# Mutations in a minibinder against phosphoenolpyruvate carboxykinase

The target was phosphoenolpyruvate carboxykinase from Pseudomonadota, represented by a sequence that may be a single domain. Its site spanned several strands, adjoining loops and a helical region.

Target sequence: MKLYGPDGSEMMTITAIEREGSMLVIKGKVFGAMPMTAKVRPSEVRKALGMMSWRTLLFALTLPFRR

Starting two-helix minibinder, 88 residues: SELQEEIEENRKKIAIMALQLIMLNGMIDYVESAKKRMKKEGSSDEAIEYADFLLSLLKKMRHDKAKKFRPVLKKQVALAAEKAALNQ

Predicted structure:
Amino acid sequence: MKLYGPDGSEMMTITAIEREGSMLVIKGKVFGAMPMTAKVRPSEVRKALGMMSWRTLLFALTLPFRR
Amino acid sequence: SELQEEIEENRKKIAIMALQLIMLNGMIDYVESAKKRMKKEGSSDEAIEYADFLLSLLKKMRHDKAKKFRPVLKKQVALAAEKAALNQ
Repeated sequence: MKLYGPDGSEMMTITAIEREGSMLVIKGKVFGAMPMTAKVRPSEVRKALGMMSWRTLLFALTLPFRR
Repeated sequence: SELQEEIEENRKKIAIMALQLIMLNGMIDYVESAKKRMKKEGSSDEAIEYADFLLSLLKKMRHDKAKKFRPVLKKQVALAAEKAALNQ
């Protein structure tokens, strides 16, 4: 999976998303070259996603399209 | 060391921002697919306009997040280069 910048340029490639015990492990390549691995707690992920106005997104995904 | 701590902290920030972008991409794909089904099934113009509004909102969120993501990635490359230099 590739992530692109606002100009369409490649920023990062995600090579794996895995669970290791209670941690989420994200592996990828920065700018297609520098490998990295990061471990994050699920609470950190929930906090970050909560900042995305989930109420608006859930409304869009469930209500207006069921006519 | 402090450098290694900064590398790890920035690595976590990258992971979180990447997950946010992955989720936004999935939401955009979902809404685009739903809009195509609505047009095929003859849904009201109001429903289709709402889907277009939501797509514009999600795409703006993705655009703004992507703008913040690039400098964080550049910082990680710089930190890795600094670590390599100190190991010489």

All structures and binding effects were computed from modelled interfaces, not measured. Each mutant was made from the best design so far, the parent, and was carried forward only where stated. Residues belong to the binder unless identified as the target's.

## The strands and adjoining loops

In Lys12→Leu/Ala34→Leu/Arg70→Met, the original lysine touched target Val40 and the alanine had no steady contact. The arginine formed a salt bridge with target Asp7, hydrogen-bonded to target Ser9 and touched target Met11. With these mutations in place, predicted binding was about the same. Leu12 added target Glu44, and Met70 exchanged its polar bonds for contact with target Phe31, suggesting that those bonds were replaceable.

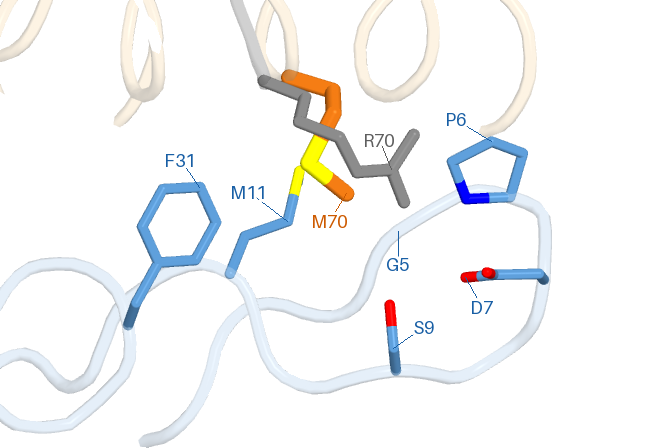
Arg70→Met, with the old side chain gray, the new one orange and target residues, including Asp7, Ser9, Met11 and Phe31, blue. Each close-up shows one of several predicted models, with close polar atoms joined by dashes; only those that persist from model to model count as bonds in the text.

Val31→Ile/Tyr50→Ile/Leu73→Ala changed a valine grazing target Leu61, a tyrosine against target Pro64 and a leucine among target Met11, Met12, Val30 and Phe31. Next to the parent, this mutant was predicted to bind worse. Neither isoleucine made steady contact, and Ala73 retained only target Phe31, probably leaving that hydrophobic patch underfilled.

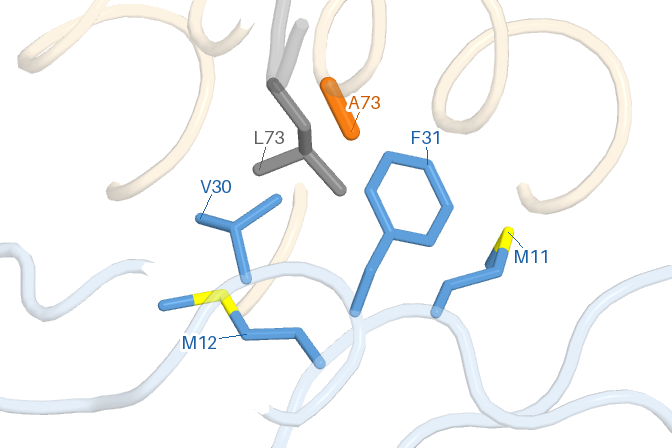
Leu73→Ala with target Met11, Met12, Val30 and Phe31.

Ala15→Leu/Ile22→Met/Tyr50→Met replaced residues touching target Ile26, Met1 and Pro64, respectively. The mutations brought a predicted loss in affinity. Leu15 added target Ala38 and Val40, and Met22 added target Ile14 and Ile17, while Met50 only grazed target Leu63. The mostly wider contacts did not explain the loss.

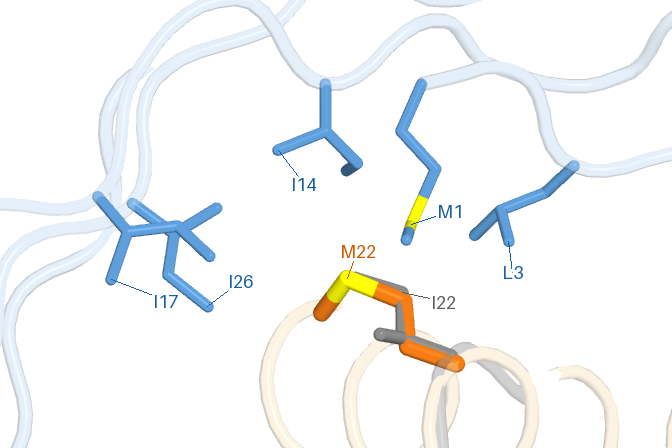
Ile22→Met with target Met1, Leu3, Ile14, Ile17 and Ile26.

Before Arg11→Ser/Met23→Leu/Gln76→Phe, the arginine lay along target Met36, Thr37 and Ala38, the methionine against target Leu49, Met52 and Trp54, and the glutamine on target Met34. With these mutations, the binder was predicted to bind better and became the parent. Ser11 and Leu23 kept only target Met36 and Leu49, respectively, whereas Phe76 covered target Val30, Met34, Pro35 and Met36. The ring plausibly suited this nonpolar surface, although its effect was not isolated here.

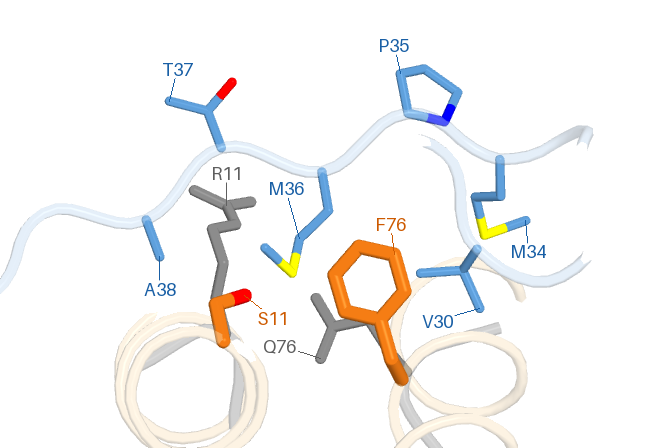
Arg11→Ser and Gln76→Phe with target Val30 and Met34 through Ala38.

Met38→Phe/Lys67→Val altered residues resting on target Phe65 and Pro6, respectively. Compared with the parent, the mutant was expected to bind about equally well. Phe38 had no steady partner and Val67 only brushed target Pro6, so the original contacts may have contributed little.

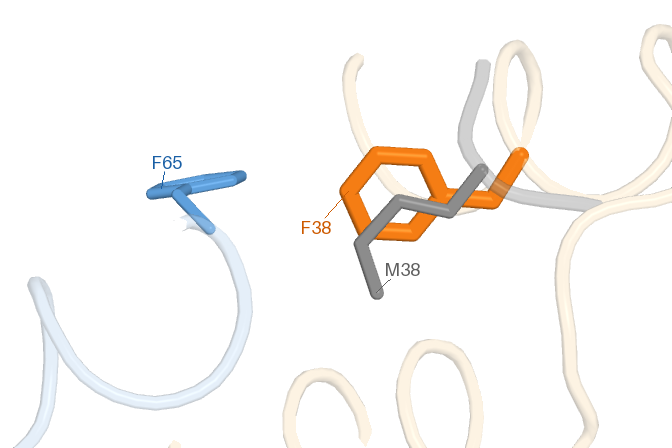
Met38→Phe with target Phe65.

Glu41→Val/Leu73→Lys replaced a glutamate without steady contact and the leucine among target Met11, Met12, Val30 and Phe31. A large loss in predicted affinity followed. The binder could not be placed reliably, leaving its new contacts unknown. The cost of burying a charge in a hydrophobic patch was a possible cause.

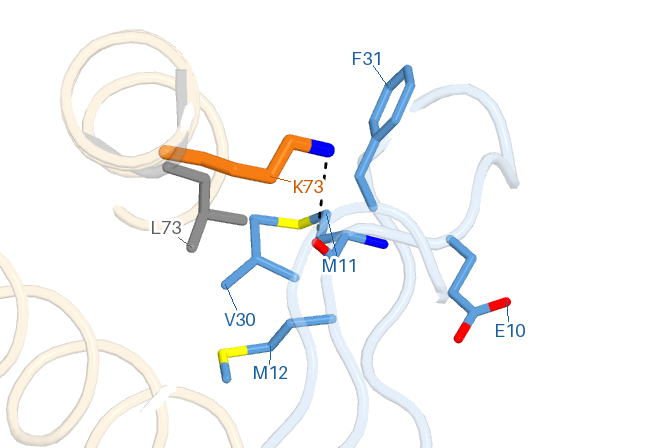
Leu73→Lys with target Glu10, Met11, Met12, Val30 and Phe31.

## The helical region and neighboring strands

In Ile16→Leu/Gln20→Arg/Arg70→Gln, the original isoleucine touched target Ala48, while the glutamine hydrogen-bonded to that residue's backbone and met target Met52. Arg70 touched only target Met11 in this parent. With the mutations in place, modelled binding was essentially unchanged. Leu16 added target Val40, Glu44 and Val45, Arg20 lost the hydrogen bond, and Gln70 kept target Met11. Gains and losses may have cancelled.

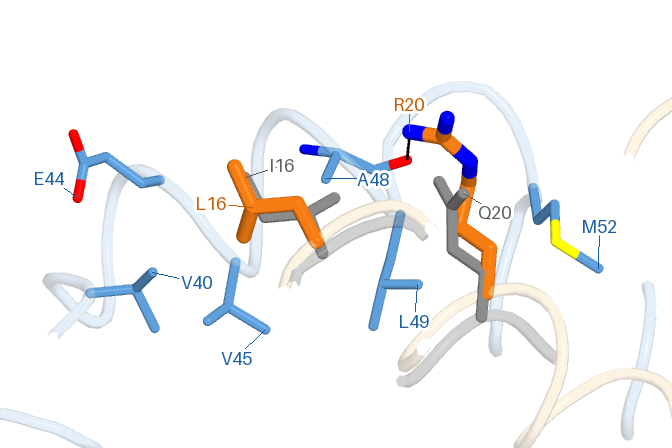
Ile16→Leu and Gln20→Arg with target Val40, Glu44, Val45, Ala48, Leu49 and Met52.

Ile14→Met/Leu21→Phe changed an isoleucine against target Met12 and Met36 and a leucine against target Leu3. Next to the parent, the mutant was predicted to bind far worse. Met14 lost target Met12, Phe21 added target Met11, and Ser11 and Ala15 lost their strand contacts. The new shapes may have disturbed the seating of the binder's first helix.

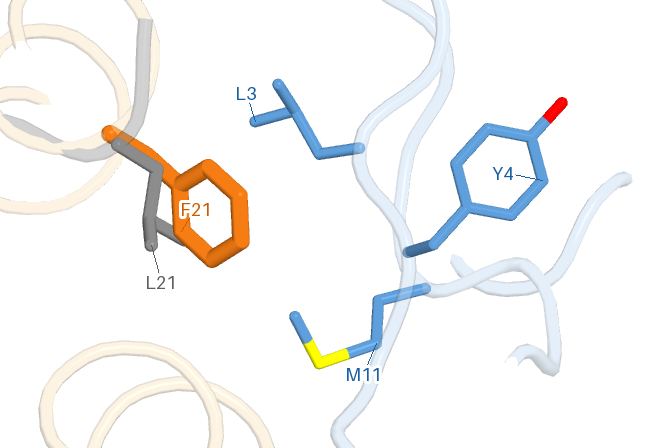
Leu21→Phe with target Leu3, Tyr4 and Met11.

Leu24→Met/Tyr50→Glu replaced a leucine on target Met52 and a tyrosine that now touched target Ala60 and Leu63, hydrogen-bonding to the former's backbone. Computed affinity stayed about level with the parent's. Met24 kept the same partner, and Glu50 formed a salt bridge with target Arg66, perhaps compensating for the tyrosine's contacts.

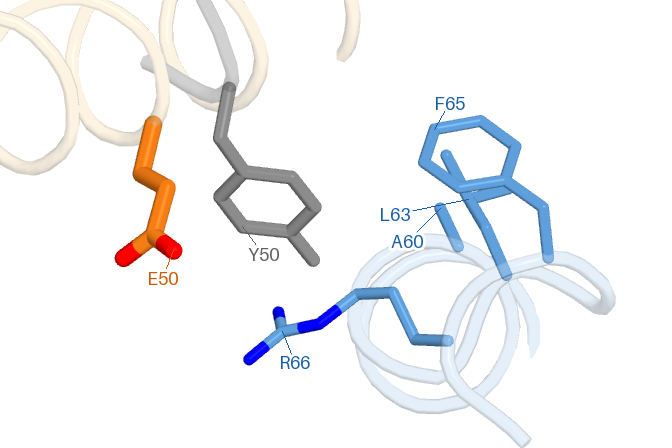
Tyr50→Glu with target Ala60, Leu63, Phe65 and Arg66.

Met27→Ser/Leu73→Arg changed a methionine touching target Leu57 and the leucine among target Met11, Met12, Val30 and Phe31. With this pair in place, predicted binding was worse. Ser27 only grazed target Trp54. Arg73 hydrogen-bonded to the backbone of target Glu10 and Met11 but no longer nestled against target Met11 and Met12, suggesting that polar bonds were a poor substitute there.

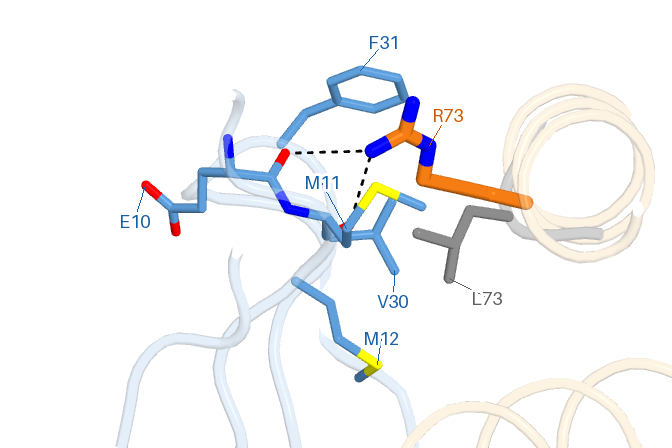
Leu73→Arg with target Glu10, Met11, Met12, Val30 and Phe31.

Ser1→Asp/Phe76→Gln altered a terminal residue without steady contact and removed the ring covering target Val30, Met34, Pro35 and Met36. Relative to the parent, the mutant was expected to bind worse. Gln76 retained only target Met34. Because Asp1 also stayed off the interface, loss of the ring was the likelier cause.

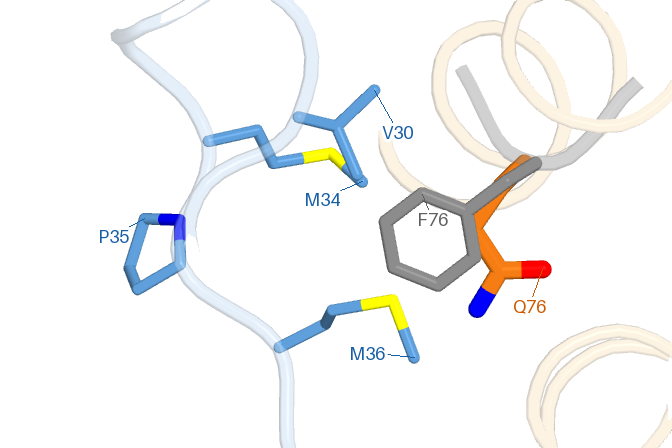
Phe76→Gln with target Val30, Met34, Pro35 and Met36.

Leu23→Val/Leu24→Ile/Ala80→Thr replaced residues touching target Leu49, Met52 and Met34, respectively. Afterward, predicted affinity roughly matched the parent's. Val23 switched to target Trp54, Ile24 added the same residue, and Thr80 kept its partner. This part of the helical surface apparently accepted several aliphatic shapes.

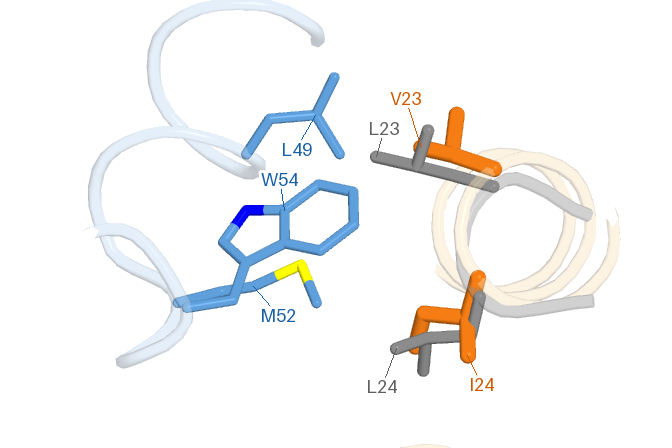
Leu23→Val and Leu24→Ile with target Leu49, Met52 and Trp54.

Ile16→Leu/Met27→Ala changed residues lying against target Ala48 and Leu57, respectively. With both in place, the binder was predicted to bind better and became the parent. Leu16 spanned target Val40, Glu44, Val45 and Ala48, Ala27 only brushed target Leu57, and Tyr30 gained target Ala60 and Pro64. Leu16 had made the same contacts earlier without a net gain, so the smaller residue at position 27 or retention of Gln20 may also have mattered.

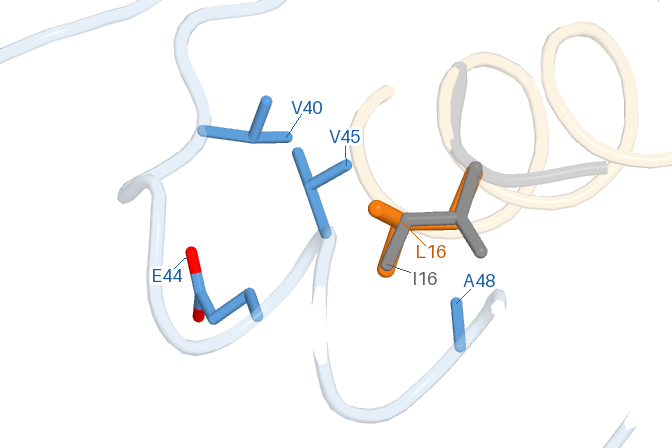
Ile16→Leu with target Val40, Glu44, Val45 and Ala48.

Leu19→Ile/Ala34→Gly replaced a leucine on target Val45 and an alanine without steady contact. Next to the parent, the mutant was predicted to bind about as well. Ile19 kept that valine and added target Ile26, while Gly34 grazed target Phe65. The leucine isomer probably filled much the same space.

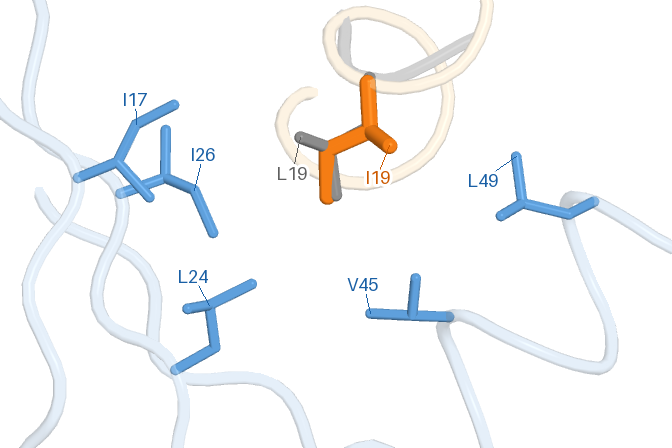
Leu19→Ile with target Ile17, Leu24, Ile26, Val45 and Leu49.

## The target's N-terminal strands

Ala18→Trp/Ile22→Trp enlarged an alanine lightly touching target Leu3 and Ile14 and an isoleucine on target Met1. After these mutations, computed affinity fell. Trp18 reached target Met1, Leu3, Met12 and Ile14, and Trp22 kept its partner, but His63 and Ala66 lost target Pro6 and Gly5. The bulky rings may have displaced the binder from that loop.

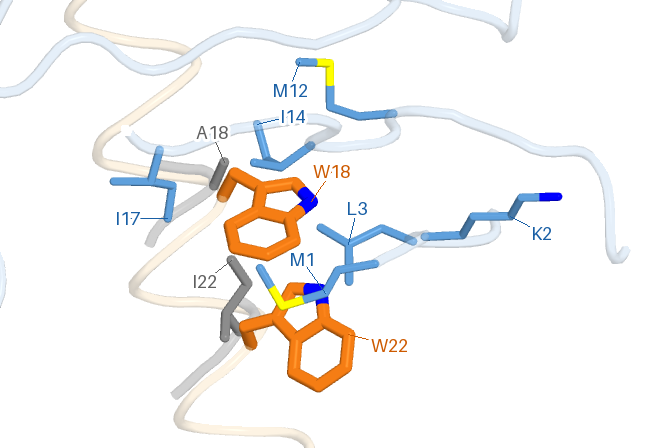
Ala18→Trp and Ile22→Trp with target Met1, Leu3, Met12, Ile14 and Ile17.

Ala18→Gln/Arg37→Met changed the same alanine and an arginine without steady contact. With these in place, predicted binding was far worse. Gln18 met target Met12 and Ile26, while Ser11 lost target Met36 and Lys12 lost target Val40 and a salt bridge to target Glu44. Together with the tryptophan mutant, this suggested little room at position 18, with a possible further cost for burying an amide.

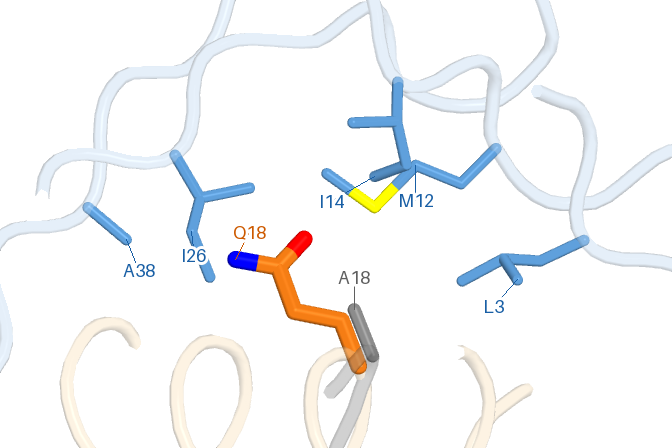
Ala18→Gln with target Leu3, Met12, Ile14, Ile26 and Ala38.

## The target's C-terminal helix

Leu54→Arg/Leu73→Ile replaced one leucine against target Phe59, Ala60 and Leu63 and another among target Met11, Met12, Val30 and Phe31. The mutant was predicted to bind better than the parent and replaced it. Ile73 preserved the leucine's contacts. Arg54 hydrogen-bonded to the backbone of target Phe59 and Ala60 and also lay against target Pro64 and Phe65, while binder Phe53 and Leu57 gained target Phe59. Arginine may have suited exposed carbonyls near the helix end, although neither mutation was tested alone.

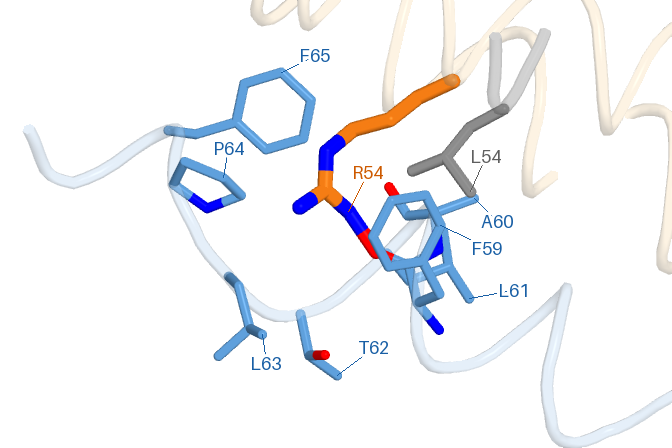
Leu54→Arg with target Phe59 through Phe65.

Val31→Phe/Arg54→Val/Phe76→Lys changed a valine on target Phe65, the backbone-bonding arginine, and the ring over target Val30, Met34 and Met36. A loss in predicted affinity followed. Phe31 had no steady contact, Val54 touched only target Leu61, and Lys76 lost target Val30. The missing hydrogen bonds and the charge on a nonpolar surface could both have contributed.

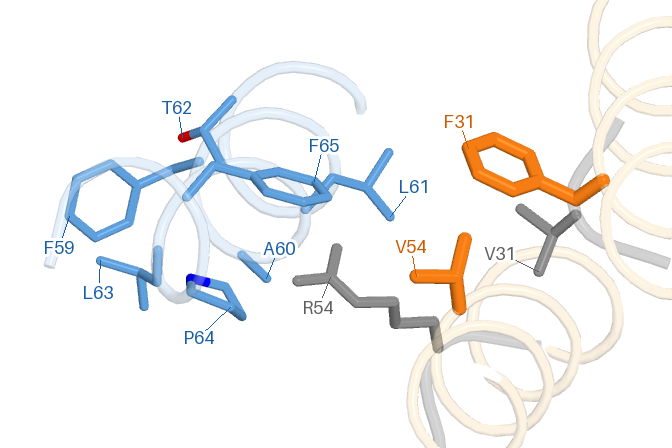
Arg54→Val and Val31→Phe with target Phe59 through Phe65.

## The whole interface

The best design carried Arg11→Ser/Ile16→Leu/Met23→Leu/Met27→Ala/Leu54→Arg/Leu73→Ile/Gln76→Phe. It was predicted to bind far better than the starting design, with a confidently modelled interface.

Final sequence: SELQEEIEENSKKIALMALQLILLNGAIDYVESAKKRMKKEGSSDEAIEYADFRLSLLKKMRHDKAKKFRPVIKKFVALAAEKAALNQ

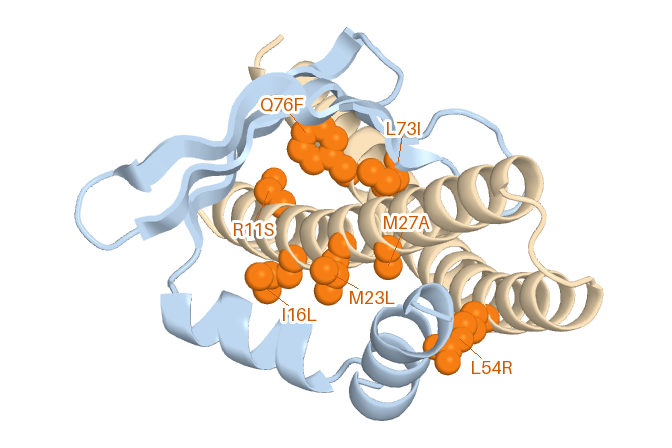
The final complex, with the target pale blue, the binder pale orange and side chains differing from the start as orange spheres.

Because mutations came in groups, preferences at individual positions remained inferences. Over the target's strands, the predictions favored leucine or isoleucine at binder position 73, phenylalanine at 76, a small residue at 18, and retention of Ile14 and Leu21. Along the target's helices, they favored leucine at 16 paired with alanine at 27, and an arginine at 54 able to reach the backbone. Positions 19, 23 and 24 tolerated other nonpolar side chains, and position 70 did not appear to need a charge. The predictions disfavored designs with alanine or a positive charge at 73, a polar residue at 76, or added bulk where positions 15, 18, 21 and 22 faced the strands, even when that bulk made new contacts.